Interface chemistry of a minibinder designed against acetyltransferase YpeA

The site on the bacterial acetyltransferase YpeA posed a problem of mixed chemistry. Its helices exposed nonpolar proline, leucine and valine side chains among glutamates and arginines, so a binder had to cover a hydrophobic surface without burying charges unpaired. All structures and binding outcomes described here were computed, not measured.

Target sequence: MEPAPLSAIREFRPEDYETVRALWVRAGLALRPGDDLPDLLRFVERNPGLFLVAERDGEIVGTVMGADDGRRGWVYHLAVEPRLQGRGIGRRLMAEVEARLAARGVPKVNLHVAEGNERVVGFYRRLGYEPGGARMLGKYLR

Starting minibinder, 81 residues: MKKLKIPNDDEDVKLVSQFPDDKGYYYLTFEASDGLSDEERRRRIRNIVKKNNLELESIFRYRSDGKVRYVAVVRPKRRKQ

In silico complex, binder last:
């Protein structure tokens, strides 16, 4: 296995949108309101440096979106190309976004895992995340 | 997918890419000189868009590859009904 290049992780660019959207679908993410390109550009404007993509051989193979809401950090849309899962790409993306959030002074990072997805919970637990016991409730305002 | 013709000789605010979506909008990415304020950069982008008969929906600022960039979301002006 060849070592990954140092520049394997970079920031999202608007031109990546269709590729990233397709990757999200292949990785089983439900696309929701807020995942259209103008929404993502608004996200990036509020969270500079925190929407990251992983590249391998010039192809986008993973994403992570970090957010800082002024109180806590958040991670959304961690996704890895299904055929490349289990090779440490997700861990590298999380390490980078966590480092950037920490550099901003964020004291704690939260995320949500879909109910019943114990394999993904196991992945995050190995990275030091602990279940919080809280239920997530949401409301669409439109 | 047809590129918009956006002639621009502003050396301090340069169009570096464009692409359309499937709803008739174009996403124009600009780079601007380090010596310009955010307000001046946005003003020049608005002027470029207006000069080229485009309707401006929004401007987003982001950092990429160590540079500050702006994305103007535009569409060709529609004729009044």
């Amino acid at each position: 296995m060849e070592p990954a290049p140092l520049s394997a992780i970079r920031e999202f660019r608007p031109e990546d949108y269709e590729t990233v959207r397709a990757l999200w679908v292949r990785a089983g993410l439900a696309l929701r309101p807020g995942d259209d390109l103008p929404d993502l550009l608004r996200f990036v404007e509020r969270n500079p440096g925190l929407f990251l993509v992983a590249e391998r051989d010039g192809e986008i193979v993973g994403t992570v979106m970090g957010a800082d809401d002024g109180r806590r950090g958040w991670v959304y849309h961690l996704a890895v190309e299904p055929r490349l899962q289990g090779r440490g790409i997700g861990r590298r993306l999380m390490a980078e976004v966590e480092a950037r959030l920490a550099a901003r002074g964020v004291p704690k990072v939260n995320l949500h895992v879909a109910e019943g997805n114990e394999r993904v919970v196991g992945f995050y637990r190995r990275l030091g995340y602990e279940p919080g016991g809280a239920r997530m409730l949401g409301k669409y305002l439109r | 997918m047809k590129k918009l013709k956006i002639p621009n000789d502003d050396e301090d605010v340069k169009l570096v890419s464009q692409f359309p979506d499937d709803k008739g909008y174009y996403y124009l990415t600009f780079e601007a000189s380090d010596g310009l304020s955010d307000e001046e950069r946005r003003r020049r982008i608005r002027n470029i868009v207006k000069k080229n008969n485009l309707e401006l929906e929004s401007i987003f600022r982001y950092r990429s590859d160590g540079k500050v960039r702006y994305v103007a979301v535009v569409r060709p002006k529609r004729r009044k009904q």

The starting binder met the target mainly through a sheet bearing F19, Y27, F60, Y62 and V71. Binder R42 and D65 formed salt bridges with target E45 and R13, respectively. Residues below belong to the binder unless marked as the target's.

The first candidate, F19→E with S64→Q, was predicted to be a far worse binder than the starting design. On strand 1, F19 had covered target P14, E15 and L37, while S64 on strand 3 had only grazed target E11 and R13. No reliable pose emerged. A carboxylate would plausibly suit neither the nonpolar residues nor the acidic target E15.

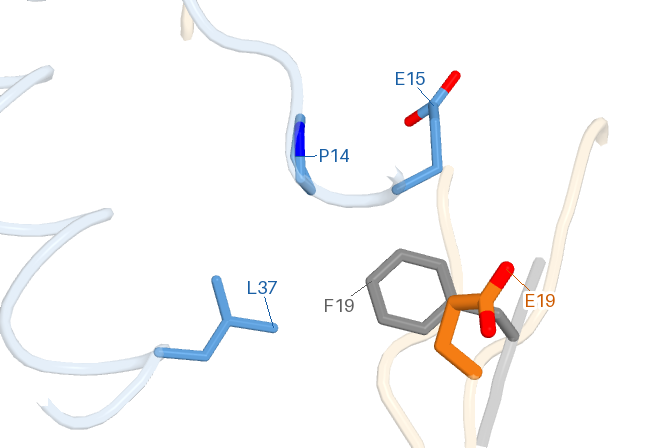
F19→E is shown beside target P14, E15 and L37, with the old side chain gray, the new one orange and target residues blue. Dashes in these pictures mark polar contacts in a single prediction; the text counts only contacts that most of the models share.

With F19→S and F60→Y, the binder was expected to bind less strongly than the running best, still the starting design. F60 on strand 3 had rested against target P38, L41 and R42. The new pose was uncertain, but lost bulk at position 19 or an added hydroxyl at 60 could have disturbed hydrophobic packing.

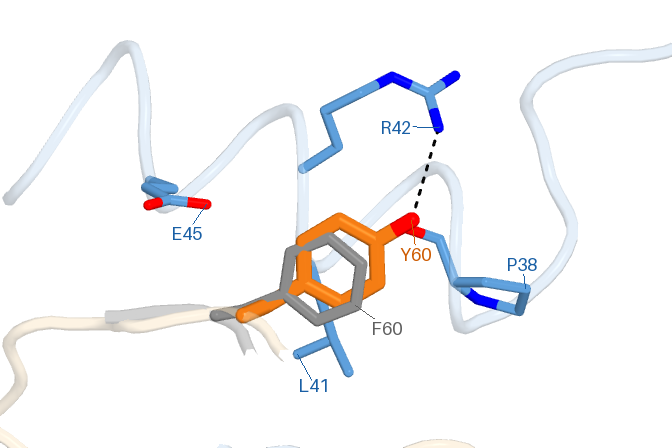
F60→Y is shown with target P38, L41, R42 and E45.

For Y27→M with Y62→W, the computed verdict was a severely impaired binder. Y27 on strand 2 had lain across target L37, P38 and L41, and Y62 on strand 3 against target P14 and V44. The candidate could not be placed confidently. Flexible methionine may have replaced a flat ring poorly, or tryptophan may have been too large.

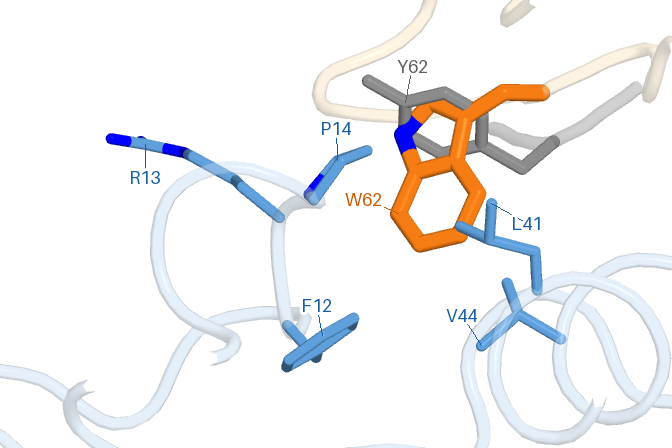
Y62→W is shown with target F12, R13, P14, L41 and V44.

Combining F19→S with E39→K was detrimental to predicted binding and left the pose unresolved. E39 on helix 1 had made no lasting target contact. Because both candidates containing S19 fared worse, loss of the ring over target P14, E15 and L37 was the likelier cause.

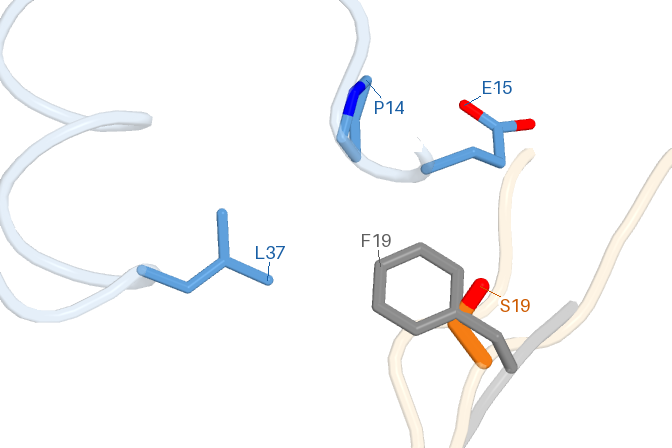
F19→S is shown with target P14, E15 and L37.

With F19→Y and Y27→A, modelled binding worsened sharply, and no dependable pose was found. Tyrosine preserved a ring at position 19, whereas alanine removed the one covering target L37, P38 and L41. That truncation seemed the larger disturbance, although the new hydroxyl could also have contributed.

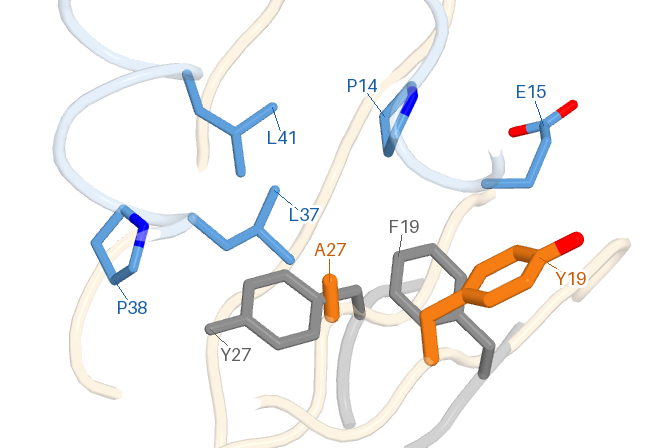
F19→Y and Y27→A are shown with target P14, E15, L37, P38 and L41.

The candidate carrying T29→D and D65→R was predicted to perform about on par with the running best, and was not kept. T29 on strand 2 had brushed target P14 and E15; in an altered pose, D29 brushed target P38. The loop at position 65 lost its salt bridge to target R13 and made no steady replacement contact. The contacts did not explain why this was tolerated.

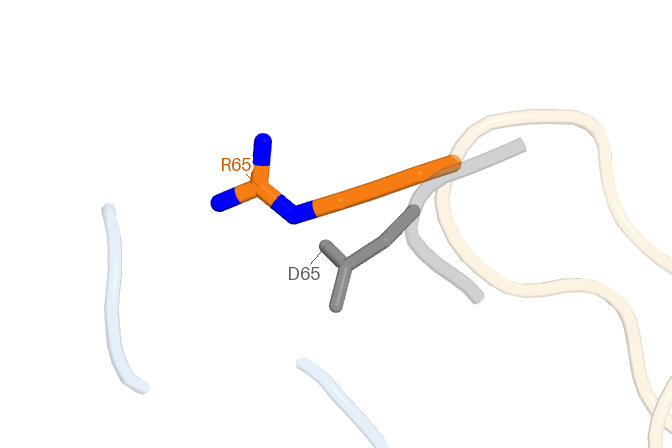
D65→R is shown with the old binder laid onto the new pose and no target residue near enough to draw.

T29→L with S64→A gave a far better predicted binder than the running best. L29 packed against target P14 and E15, and A64 against target R13, where the earlier residues had made only glancing contact. Elsewhere, R61 gained packing against target E45, while S17 lost its hydrogen bond to target E15 and Y62 its contact with target V44. Replacing hydroxyl-bearing side chains with nonpolar ones probably tightened the fit. Both mutations were carried forward.

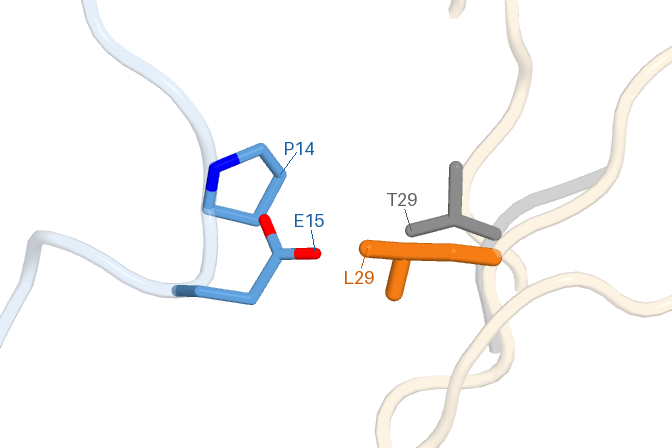
T29→L is shown with target P14 and E15.

On this background, the Y27→W and R42→K candidate was expected to bind far less strongly, and its placement was uncertain. An indole may not have fitted where tyrosine had met target L37, P38 and L41. On helix 1, lysine kept the positive charge but may have reached target E45 less well than arginine.

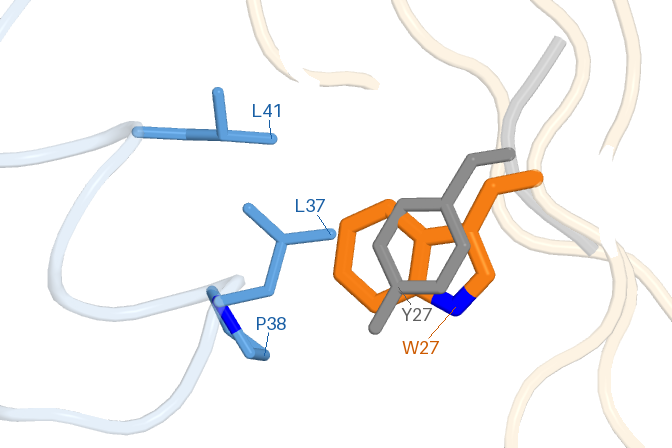
Y27→W is shown with target L37, P38 and L41.

For L29→I with V71→A, the prediction was an improved binder, which became the running best. I29 kept the packing against target P14 but not E15, and S17 regained its hydrogen bond to that glutamate. On strand 4, valine had pressed against target L41, whereas alanine only skimmed target P14 and L41. Reduced packing did not readily explain the gain, though a smaller residue may have let its neighbors settle.

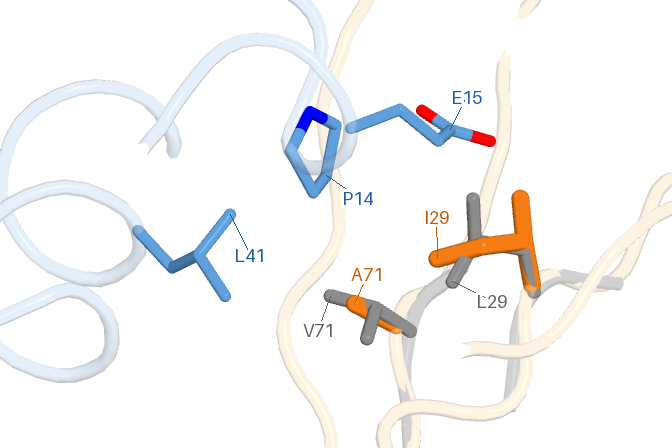
L29→I and V71→A are shown with target P14, E15 and L41.

Together, Y62→Q and R63→K were strongly detrimental to computed binding and yielded no trustworthy pose. Y62 had rested on target P14, while R63 had been in marginal contact with target E11 and F12. Aromatic rings pack well against proline, so exchanging one for a polar amide was the more obvious suspect.

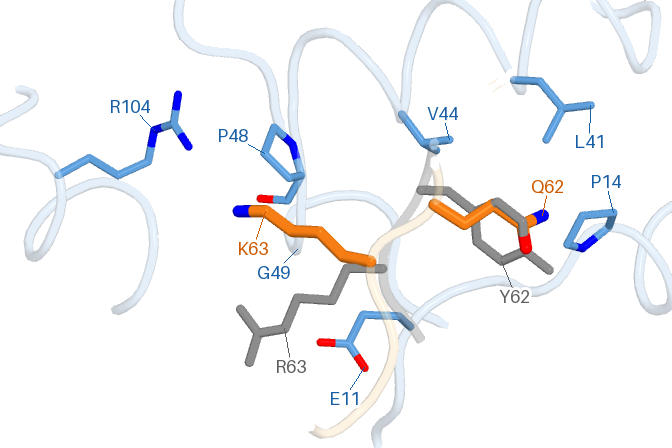
Y62→Q and R63→K are laid onto the earlier pose, with target residues including E11, P14, L41 and V44.

With Y27→M and A64→P, predicted binding fell steeply and the pose became indeterminate. Methionine again removed the ring from target L37, P38 and L41. A64 by now touched target E11, F12 and R13 only lightly, but proline, which lacks a backbone amide hydrogen, could have distorted strand 3.

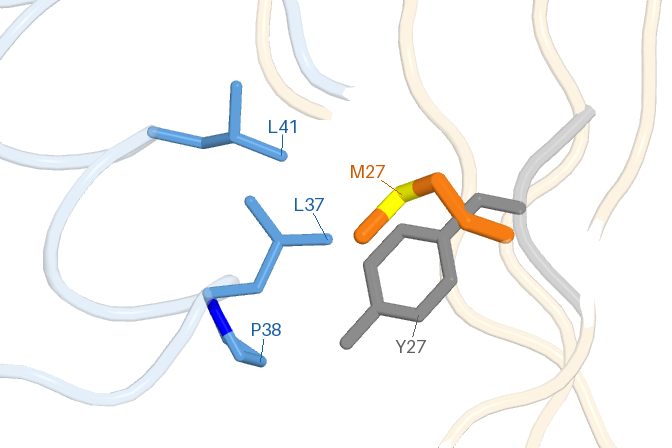
Y27→M is shown with target L37, P38 and L41.

The candidate with S17→K and I29→L performed better than the running best in the predictions, and replaced it. On strand 1, K17 lay along target E15 and formed a salt bridge with it, superseding serine's hydrogen bond. L29 met target P14 as isoleucine had, and A64 again packed against target R13. The new charge pair was a plausible source of the gain, but was not tested apart from the return to leucine.

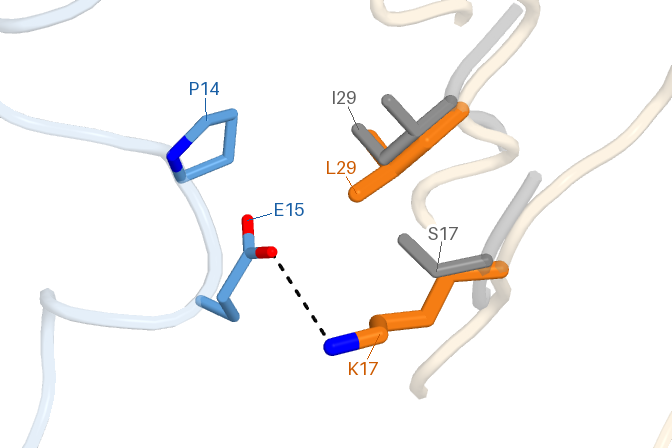
I29→L and S17→K are shown with target P14 and E15.

Y27→I with Y62→H made a worse predicted binder than the running best. I27 still reached target L37 and L41 but no longer P38, while H62 stayed against target P14. New contacts arose between F60 and target E45, A71 and target L41, and, as a salt bridge, R69 and target E15. These apparently did not compensate for replacing the broader tyrosines.

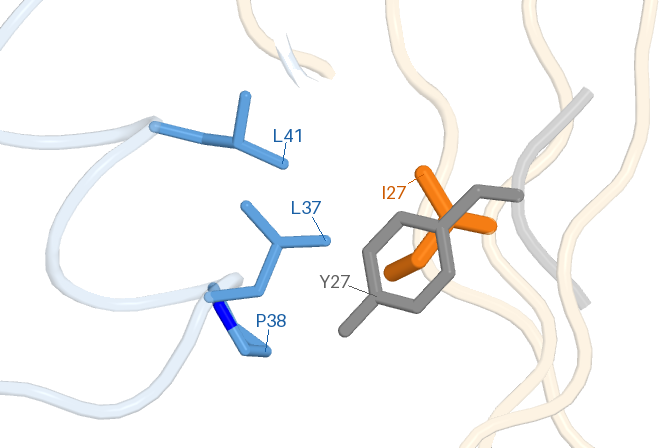
Y27→I is shown with target L37, P38 and L41.

With Y62→V and A71→N, the binder was expected to bind much less strongly, and it adopted no convincing pose. Valine removed the ring that had met target P14. Asparagine put a larger, polar group where alanine had lightly touched target P14 and L41, possibly leaving its amide without partners.

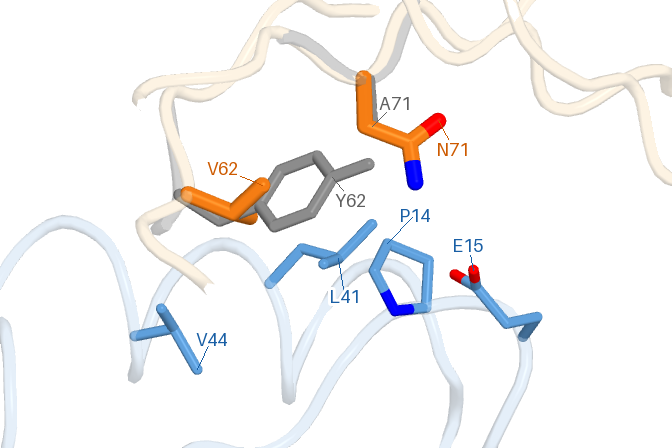
Y62→V and A71→N are laid onto the earlier pose beside target P14, E15, L41 and V44.

For R42→S with A71→Q, the modelled verdict was a greatly impaired binder with no well-defined pose. Serine could not reproduce the salt bridge from binder R42 to target E45, and glutamine may have crowded the nonpolar space near target P14 and L41.

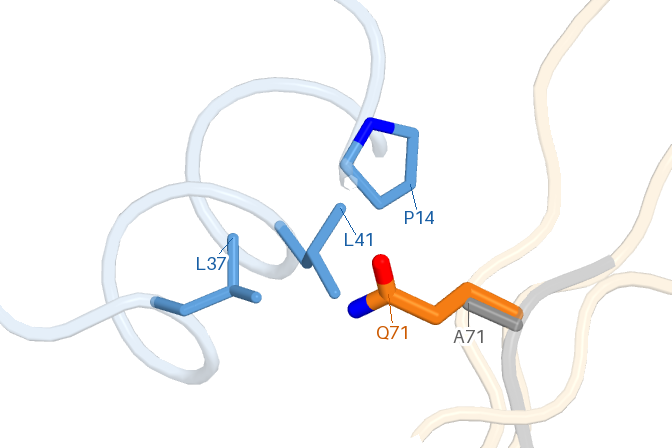
A71→Q is laid onto the earlier pose beside target P14, L37 and L41.

The pairing of F19→V and D65→E was detrimental to predicted binding. E65 preserved the salt bridge with target R13, but V19 reached only target E15, leaving target P14 and L37. That lost hydrophobic coverage was the likelier cause, consistent with the serine candidates at position 19.

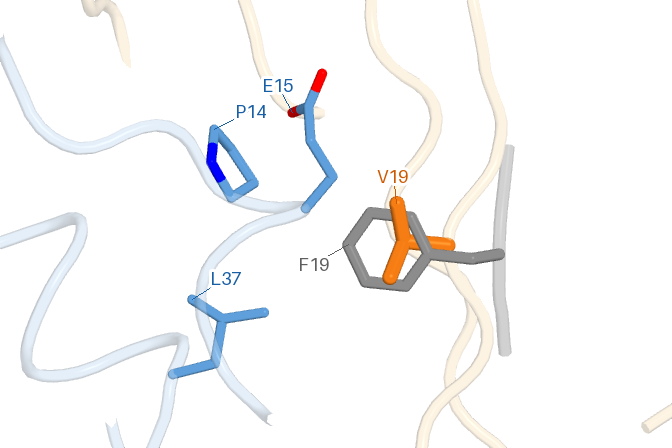
F19→V is shown with target P14, E15 and L37.

With L29→V and F60→Y, computed binding worsened. Y60 retained the contacts with target P38, L41 and R42, but the shorter V29 lost target P14. In addition, A64 no longer packed against target R13, and R69 brought a like charge near that arginine. Insufficient reach at position 29 offered one explanation, although the other candidate containing Y60 had also fared worse.

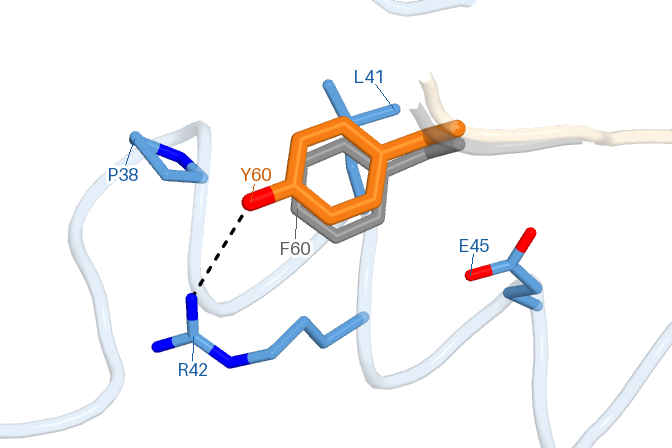
F60→Y is shown with target P38, L41, R42 and E45.

The A64→V and A71→R candidate was predicted to perform far worse than the running best and could not be positioned reliably. A64 had sat against target R13, and A71 at the edge of contact with target P14 and L41. Either enlargement could have caused crowding, and arginine also brought a charge toward nonpolar surface.

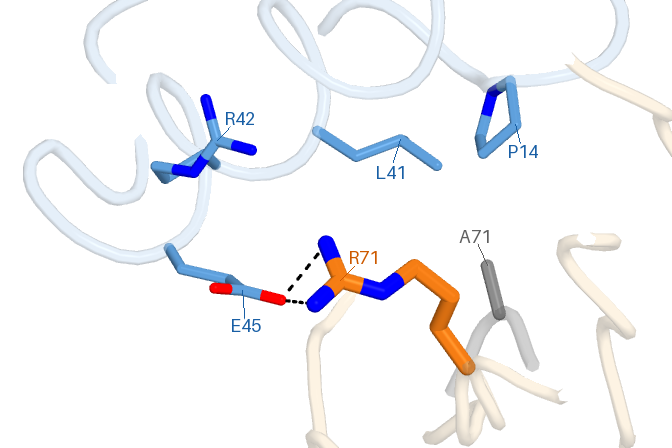
A71→R is shown with target P14, L41, R42 and E45.

The best design overall carried S17→K, T29→L, S64→A and V71→A. It had a confidently modelled interface and was predicted to bind far better than the starting design.

Final sequence: MKKLKIPNDDEDVKLVKQFPDDKGYYYLLFEASDGLSDEERRRRIRNIVKKNNLELESIFRYRADGKVRYAAVVRPKRRKQ

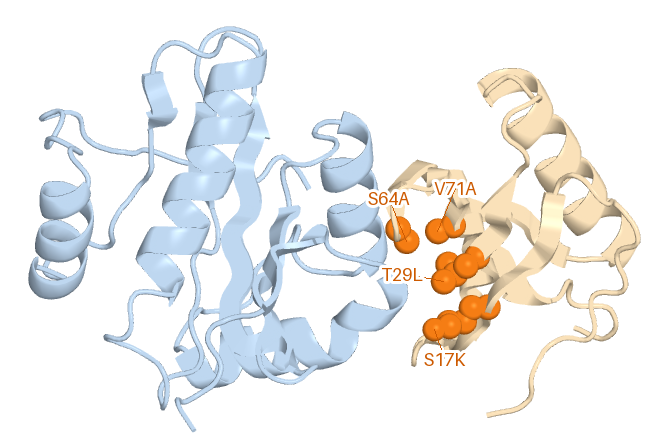
The final complex is shown with the target pale blue, the binder pale orange and side chains that differ from the start as orange spheres.

The predictions favored an aromatic face over the target's nonpolar patch: F19 against target P14 and L37, Y27 against target L37, P38 and L41, F60 against target P38, L41 and R42, and Y62 against target P14. They also favored leucine or isoleucine at position 29, long enough to reach target P14, and small alanines at 64 and 71. Around this core, the preferred model paired binder K17, K23, R42, R63 and D65 with target E15, D36, E45, E11 and R13, respectively, while the R61 backbone hydrogen-bonded to target E45. Because mutations came in pairs, individual preferences remained inferences. Within that limit, the predictions argued against replacing the aromatic residues, shortening position 29 to valine, putting proline into strand 3, or placing bulky or polar side chains at position 71.